Our target is a nucleotidyl transferase of the AbiEii/AbiGii toxin family, from Eisenbergiella: MNIPMKIDITTGDEITPRQIDYRYKCMFEEKSVLVKAYTLETILAEKYETVMRRNIGNTRARDFYDLFVLMKIKKNEIRWDILKEAVLATSKKRGSWEELKEYRKIIEEMRESDFLRRVWKKYKEENTYSEGIKFKDTLDTILEIGIMLEK

Our starting design is a minibinder of 67 residues: SNVFELVRENLQIEGFFFGGAKVDVEVDKERREILVRMTFPPDADEEDIEMFLRLTENLLEEVFGHQ

The site has two main parts. One is a target strand, R18 to C26, which pairs backbone to backbone with the binder's second strand. The other is a helical surface, where target I43, E46, K47, D66 and L70 meet binder F17 and F18. Around it, the target presents several arginines, including R53, R54, R60, R62 and R94.

Every structure and binding outcome here is computed from modeled complexes, and none is measured. Each step makes one or more swaps in the current lead, our best design so far.

## Step 1: Both helices and the pairing strand

Looking at N10->T/F16->H/M38->I/M51->R, the predicted binding verdict is neutral. In the binder's second helix, R51 forms salt bridges with target E46 and E49 and hydrogen bonds to target T50 and T90, but also approaches the target's positive R53 and R94. Meanwhile, binder position 10 loses its hydrogen bond to target T39, and position 38 stops packing against target I20. Gains and losses may cancel, and we keep the starting design.

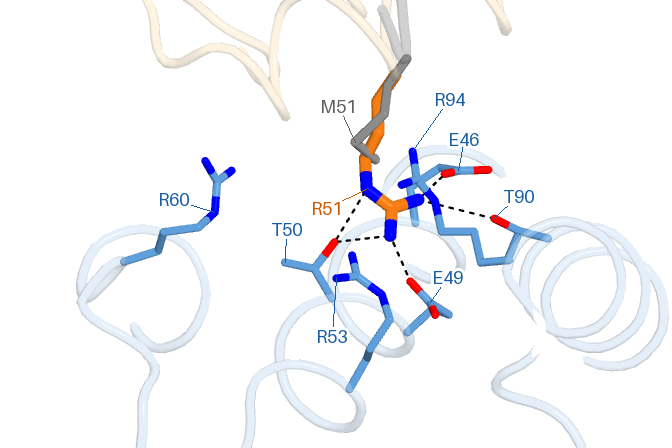
The M51->R swap, with the old side chain in gray, the new one in orange, and target E46, E49, T50, R53, R60, T90 and R94 in blue. Only one of the repeated predictions is pictured each time, with dashes for its possible hydrogen bonds; the text counts only contacts that most of the models share.

## Step 2: The loop between the strands

Applied to this binder, R31->K is predicted to be neutral for binding. The arginine only grazes target K25, while the lysine variant makes a backbone hydrogen bond to it. Elsewhere, binder G65 loses its bond to target K31. With the charge preserved, this looks like an even trade, and the lead stays.

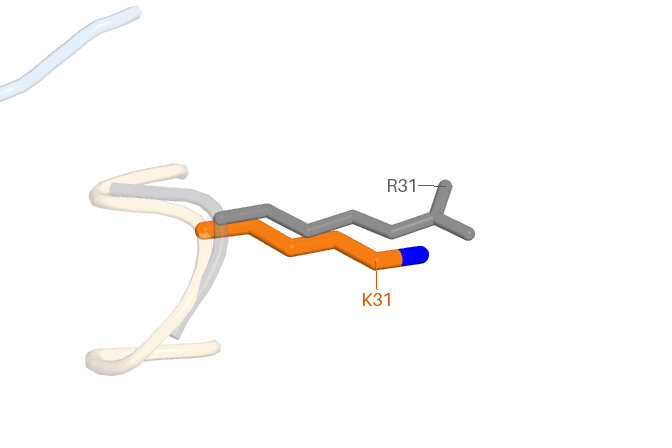
The R31->K swap, with no target residue near enough to draw.

## Step 3: Position 16

Under F16->H, predicted affinity holds steady. Both versions of this first-helix residue hydrogen bond to target R62 through the backbone, which probably explains why the choice of ring matters little. We keep the phenylalanine.

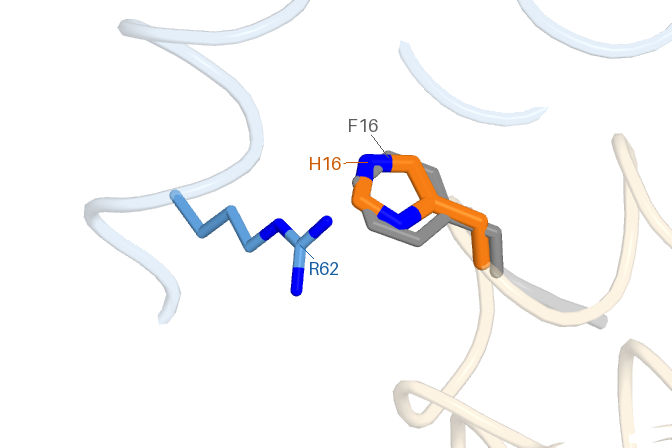
The F16->H swap beside target R62.

## Step 4: Tryptophan in the second helix

We evaluate the M51->W variant, and the computed verdict is strongly detrimental. The methionine lightly brushes target E46, T50, R60 and R94; with tryptophan, the binder has no reliable placement. Since flexible arginine is tolerated here in step 1, a broad, rigid ring may simply fit poorly among these polar residues. M51 stays.

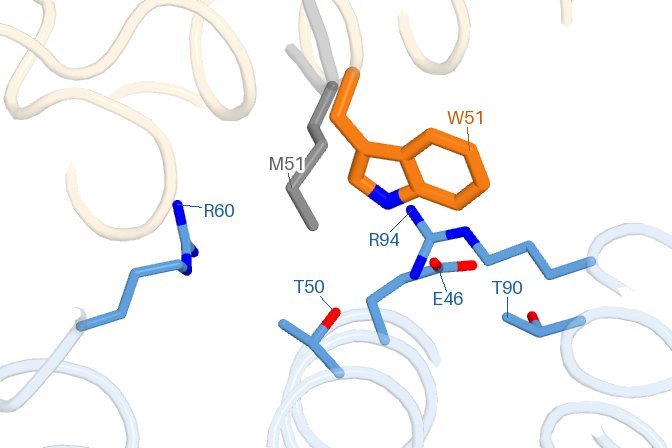
The M51->W swap among target E46, T50, R60, T90 and R94.

## Step 5: The loop after the first helix

Looking at G20->D, the predicted binding verdict is favorable. The glycine has no consistent partner, whereas the aspartate forms a salt bridge with target R62. That new charge pair likely outweighs the loss of the backbone hydrogen bond from binder G65 to target K31. This variant becomes the current lead, and D20 carries forward.

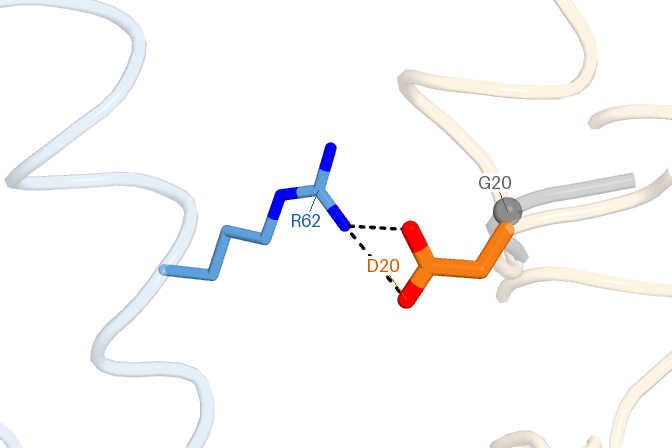
The G20->D swap beside target R62.

## Step 6: Swaps across the fold

Applied to the current lead, N10->P/R37->K/D45->N/L53->D is predicted to be highly detrimental to binding. No trustworthy complex emerges, so we reason from the old contacts. Binder N10 hydrogen bonds to target T39, D45 pairs with target R60, and L53 rests on target I20, while R37 makes only slight contact.

Proline could disrupt the first helix, asparagine removes a charge, and aspartate is a poor partner for isoleucine. We cannot separate these effects, and we keep none of the swaps.

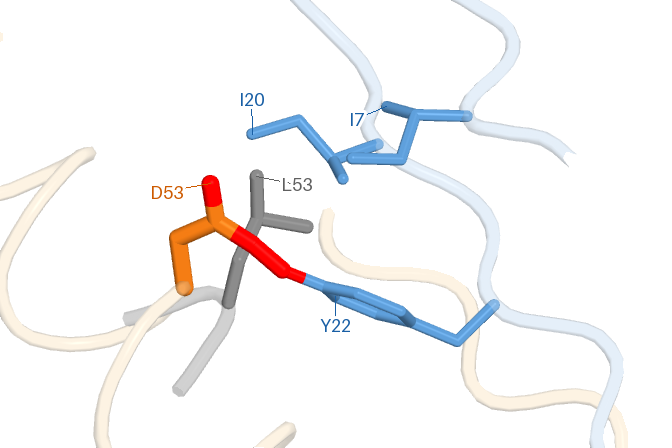
The L53->D swap with target I7, I20 and Y22.

## Step 7: Position 17

Under F17->I, predicted affinity drops sharply. At the end of the first helix, F17 nestles against target I43, K47, D66 and L70 and makes a backbone hydrogen bond to that lysine. The isoleucine variant cannot be placed with confidence. Hydrophobicity alone seems insufficient, perhaps because a short, branched chain lacks the ring's reach and flat face. F17 stays.

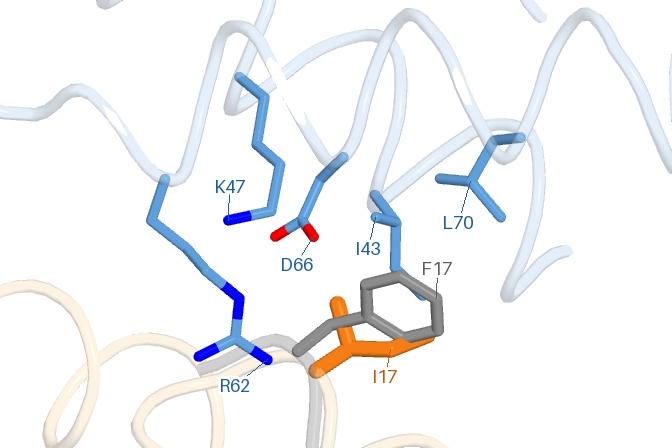
The F17->I swap among target I43, K47, R62, D66 and L70.

## Step 8: The binder's tail

For the H66->F variant, the computed effect is inconsequential. The histidine lies against target M1, while the phenylalanine just skims target N2 and K31. This position appears to contribute little, and the lead is unchanged.

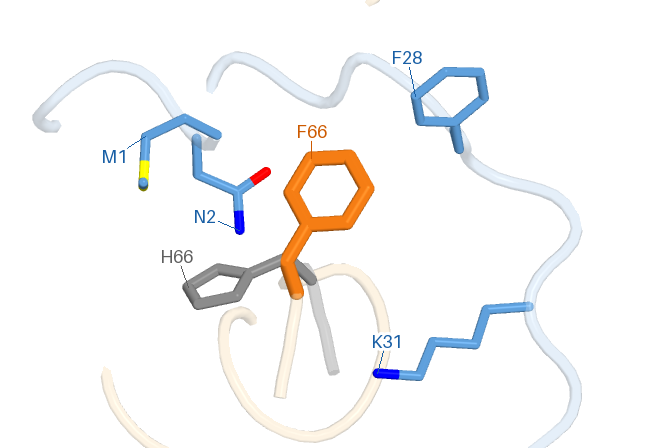
The H66->F swap with target M1, N2, F28 and K31.

## Step 9: The loop after the pairing strand

Looking at P42->Y, the predicted binding verdict is neutral. Proline sits against target I15, T16 and P17, and tyrosine shifts that contact to target E14 and I15. One patch of this target loop seems about as useful as the other, so we stay with proline.

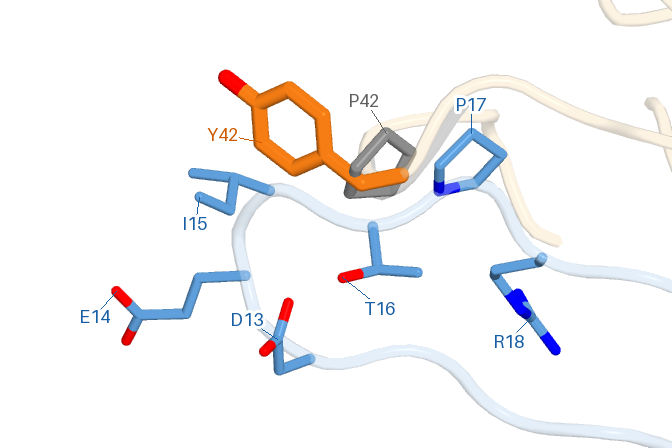
The P42->Y swap alongside target D13, E14, I15, T16, P17 and R18.

## Step 10: Position 34

Applied to the current lead, I34->M is predicted to leave binding about the same. This strand position keeps its backbone hydrogen bond to target Y24 but loses its packing against target Y24 and C26. Binder R31 also loses its bond to target K25. New contacts, binder E14 with target T39 and binder F64 with target F28, may compensate. We keep I34.

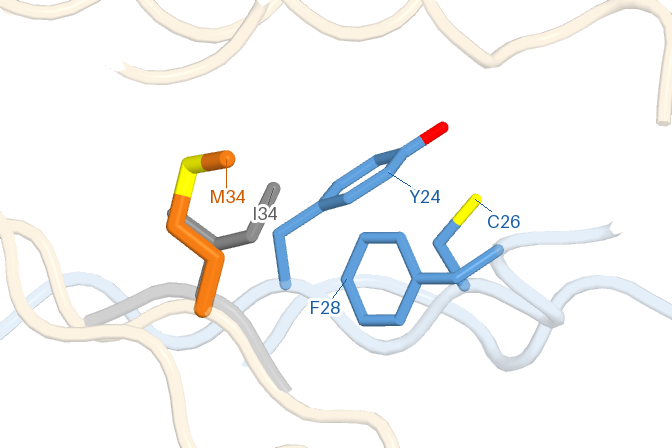
The I34->M swap with target Y24, C26 and F28.

## Step 11: Three sizes and a charge

Under F18->W/L35->A/E47->Q/V63->L, predicted affinity falls steeply. In the lead, binder F18 contacts target I43, E46 and K47, and L35 lies across target D21 and R23. In the second helix, binder E47 pairs with target R54, and V63 touches target V35.

The variant has no dependable bound arrangement. Crowding, lost packing or the missing charge could each contribute, and we drop the whole set.

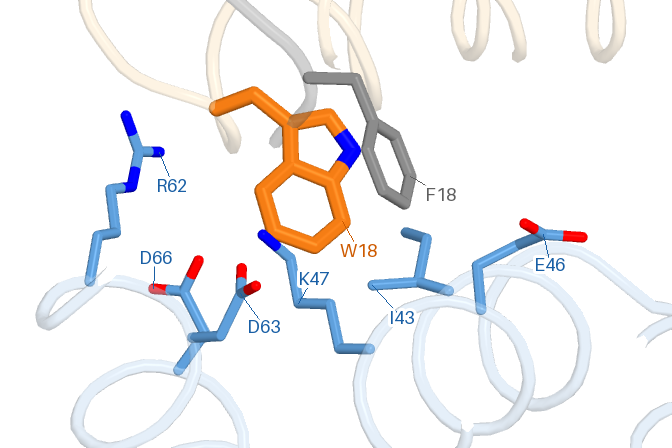
The F18->W swap, with the variant overlaid on the earlier design's pose, among target I43, E46, K47, R62, D63 and D66.

## Step 12: Three acids and a leucine

We evaluate D20->E/L35->F/E47->I/D48->E, and the computed verdict is strongly detrimental. Binder D20, E47 and D48 form salt bridges with target R62, R54 and R60, respectively. The swaps lengthen two acids, remove the third, and put a ring where L35 meets target D21 and R23. How this variant would dock is uncertain.

Binder positions 35 and 47 also change in step 11, which is suggestive, but neither is tested alone. The lead stands.

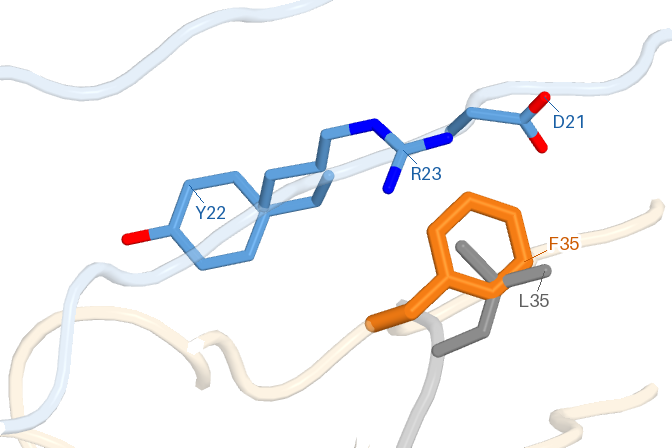
The L35->F swap with target D21, Y22 and R23.

## Step 13: Glutamate in the second helix

Looking at M51->E, the predicted binding verdict is strongly unfavorable. Where methionine makes only glancing contacts, glutamate gains salt bridges to target R60 and R94, but it also sits near the target's negative E46. Repulsion and the cost of stripping water from a carboxylate may outweigh those bridges. Notice that arginine also makes salt bridges here in step 1, without a net gain for that set. We keep methionine.

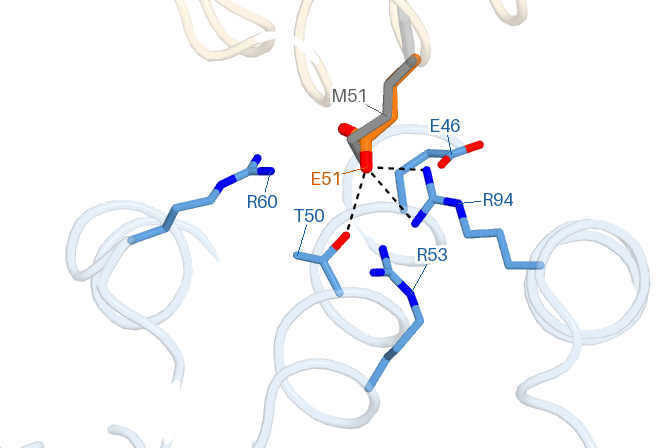
The M51->E swap among target E46, T50, R53, R60 and R94.

## Step 14: The middle of the pairing strand

Applied to the current lead, V36->L is predicted to be detrimental to binding. Leucine retains the backbone hydrogen bond to target Y22 and adds packing against it, while binder M38 loses its packing against target I20. The contacts alone don't settle why this is worse, though beta-branched valine generally suits a strand better. V36 stays.

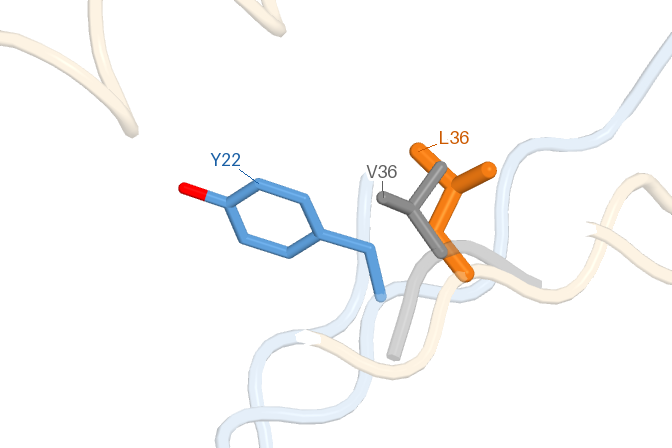
The V36->L swap beside target Y22.

## Step 15: A more positive binder

Under I13->V/M38->R/E46->Q/E62->R, predicted affinity goes far down. In the lead, binder I13 touches target T39, M38 lies against target I20 and Y22, E46 pairs with target R18, and E62 grazes target K31. The variant yields no convincing complex. Three swaps make the binder more positive, which plausibly clashes with this arginine-rich site, but we cannot single one out. None carries forward.

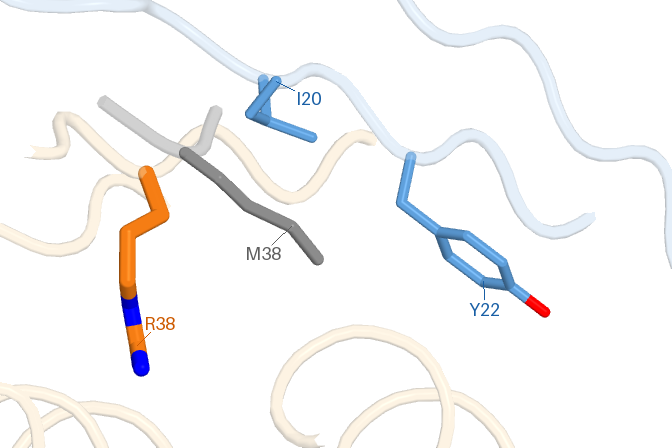
The M38->R swap with target I20 and Y22.

## Step 16: Position 18

For the F18->E variant, the computed verdict is severely detrimental. This loop phenylalanine covers target I43, E46 and K47, and without it the binder's placement becomes unreliable. Charged residues have hydrocarbon stems that a ring can rest on. Glutamate probably sacrifices that packing and may also repel target E46. We keep F18.

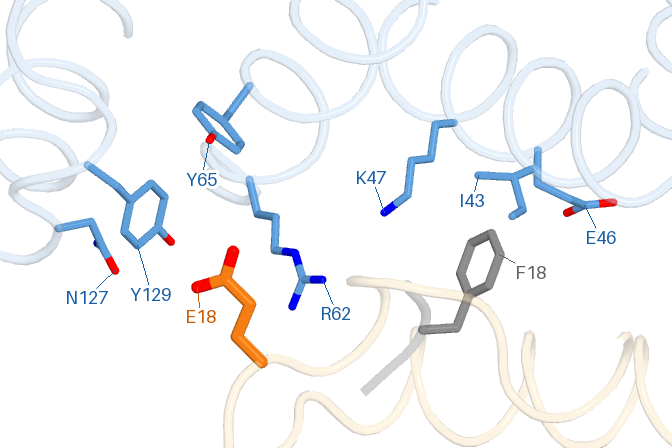
The F18->E swap, with the variant overlaid on the earlier design's pose, among target I43, E46, K47, R62, Y65, N127 and Y129.

## Step 17: Helix, loop and strand

Looking at L6->E/N10->T/R31->K/F40->Y, the predicted binding verdict is favorable. Binder E6 still touches target V35, K31 keeps the backbone bond to target K25, and Y40 preserves both the backbone bond to target R18 and the packing against target I20. T10 gives up the hydrogen bond to target T39.

The new contacts come from neighbors: binder V7 meets target V35, and binder E9 forms a salt bridge with target K36. Binder M38 and E57, meanwhile, lose some packing. The first helix may be settling more favorably, but no single swap can take the credit. All four enter the lead.

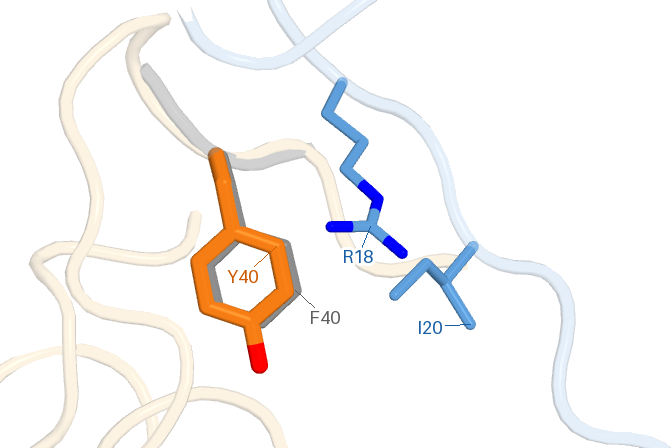
The F40->Y swap with target R18 and I20.

## What this target wants

That lead is our best design overall. It carries L6->E/N10->T/G20->D/R31->K/F40->Y, has a confidently modeled interface, and is predicted to bind far better than the start.

Here is its sequence: SNVFEEVRETLQIEGFFFGDAKVDVEVDKEKREILVRMTYPPDADEEDIEMFLRLTENLLEEVFGHQ

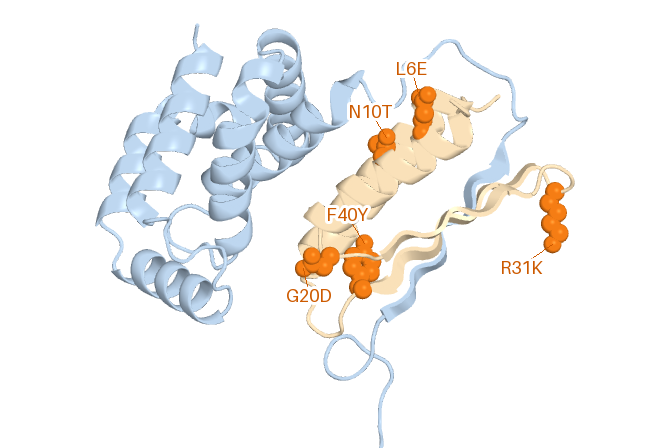
The final complex, with the target in pale blue, the binder in pale orange, and side chains that differ from the start as orange spheres.

The predictions favor a binder strand, positions 32 to 40, paired with target R18 to C26, with valine preferred over leucine at binder position 36. They also favor phenylalanines at binder positions 17 and 18, resting against the surface around target I43 and K47.

Around that core, they favor acids facing the target's arginines. Binder D20 opposite target R62 is the one gain isolated by a single swap. Binder D45, E46, E47 and D48 make similar pairs, though they are only ever changed alongside other residues. Binder positions 16, 31, 34, 42 and 66 each tolerate the alternative we try.

The predictions argue against giving up either core ring, putting tryptophan or glutamate at binder position 51 and, more tentatively, making the binder more positive. They favor a new salt bridge only when the surrounding residues suit the charge too.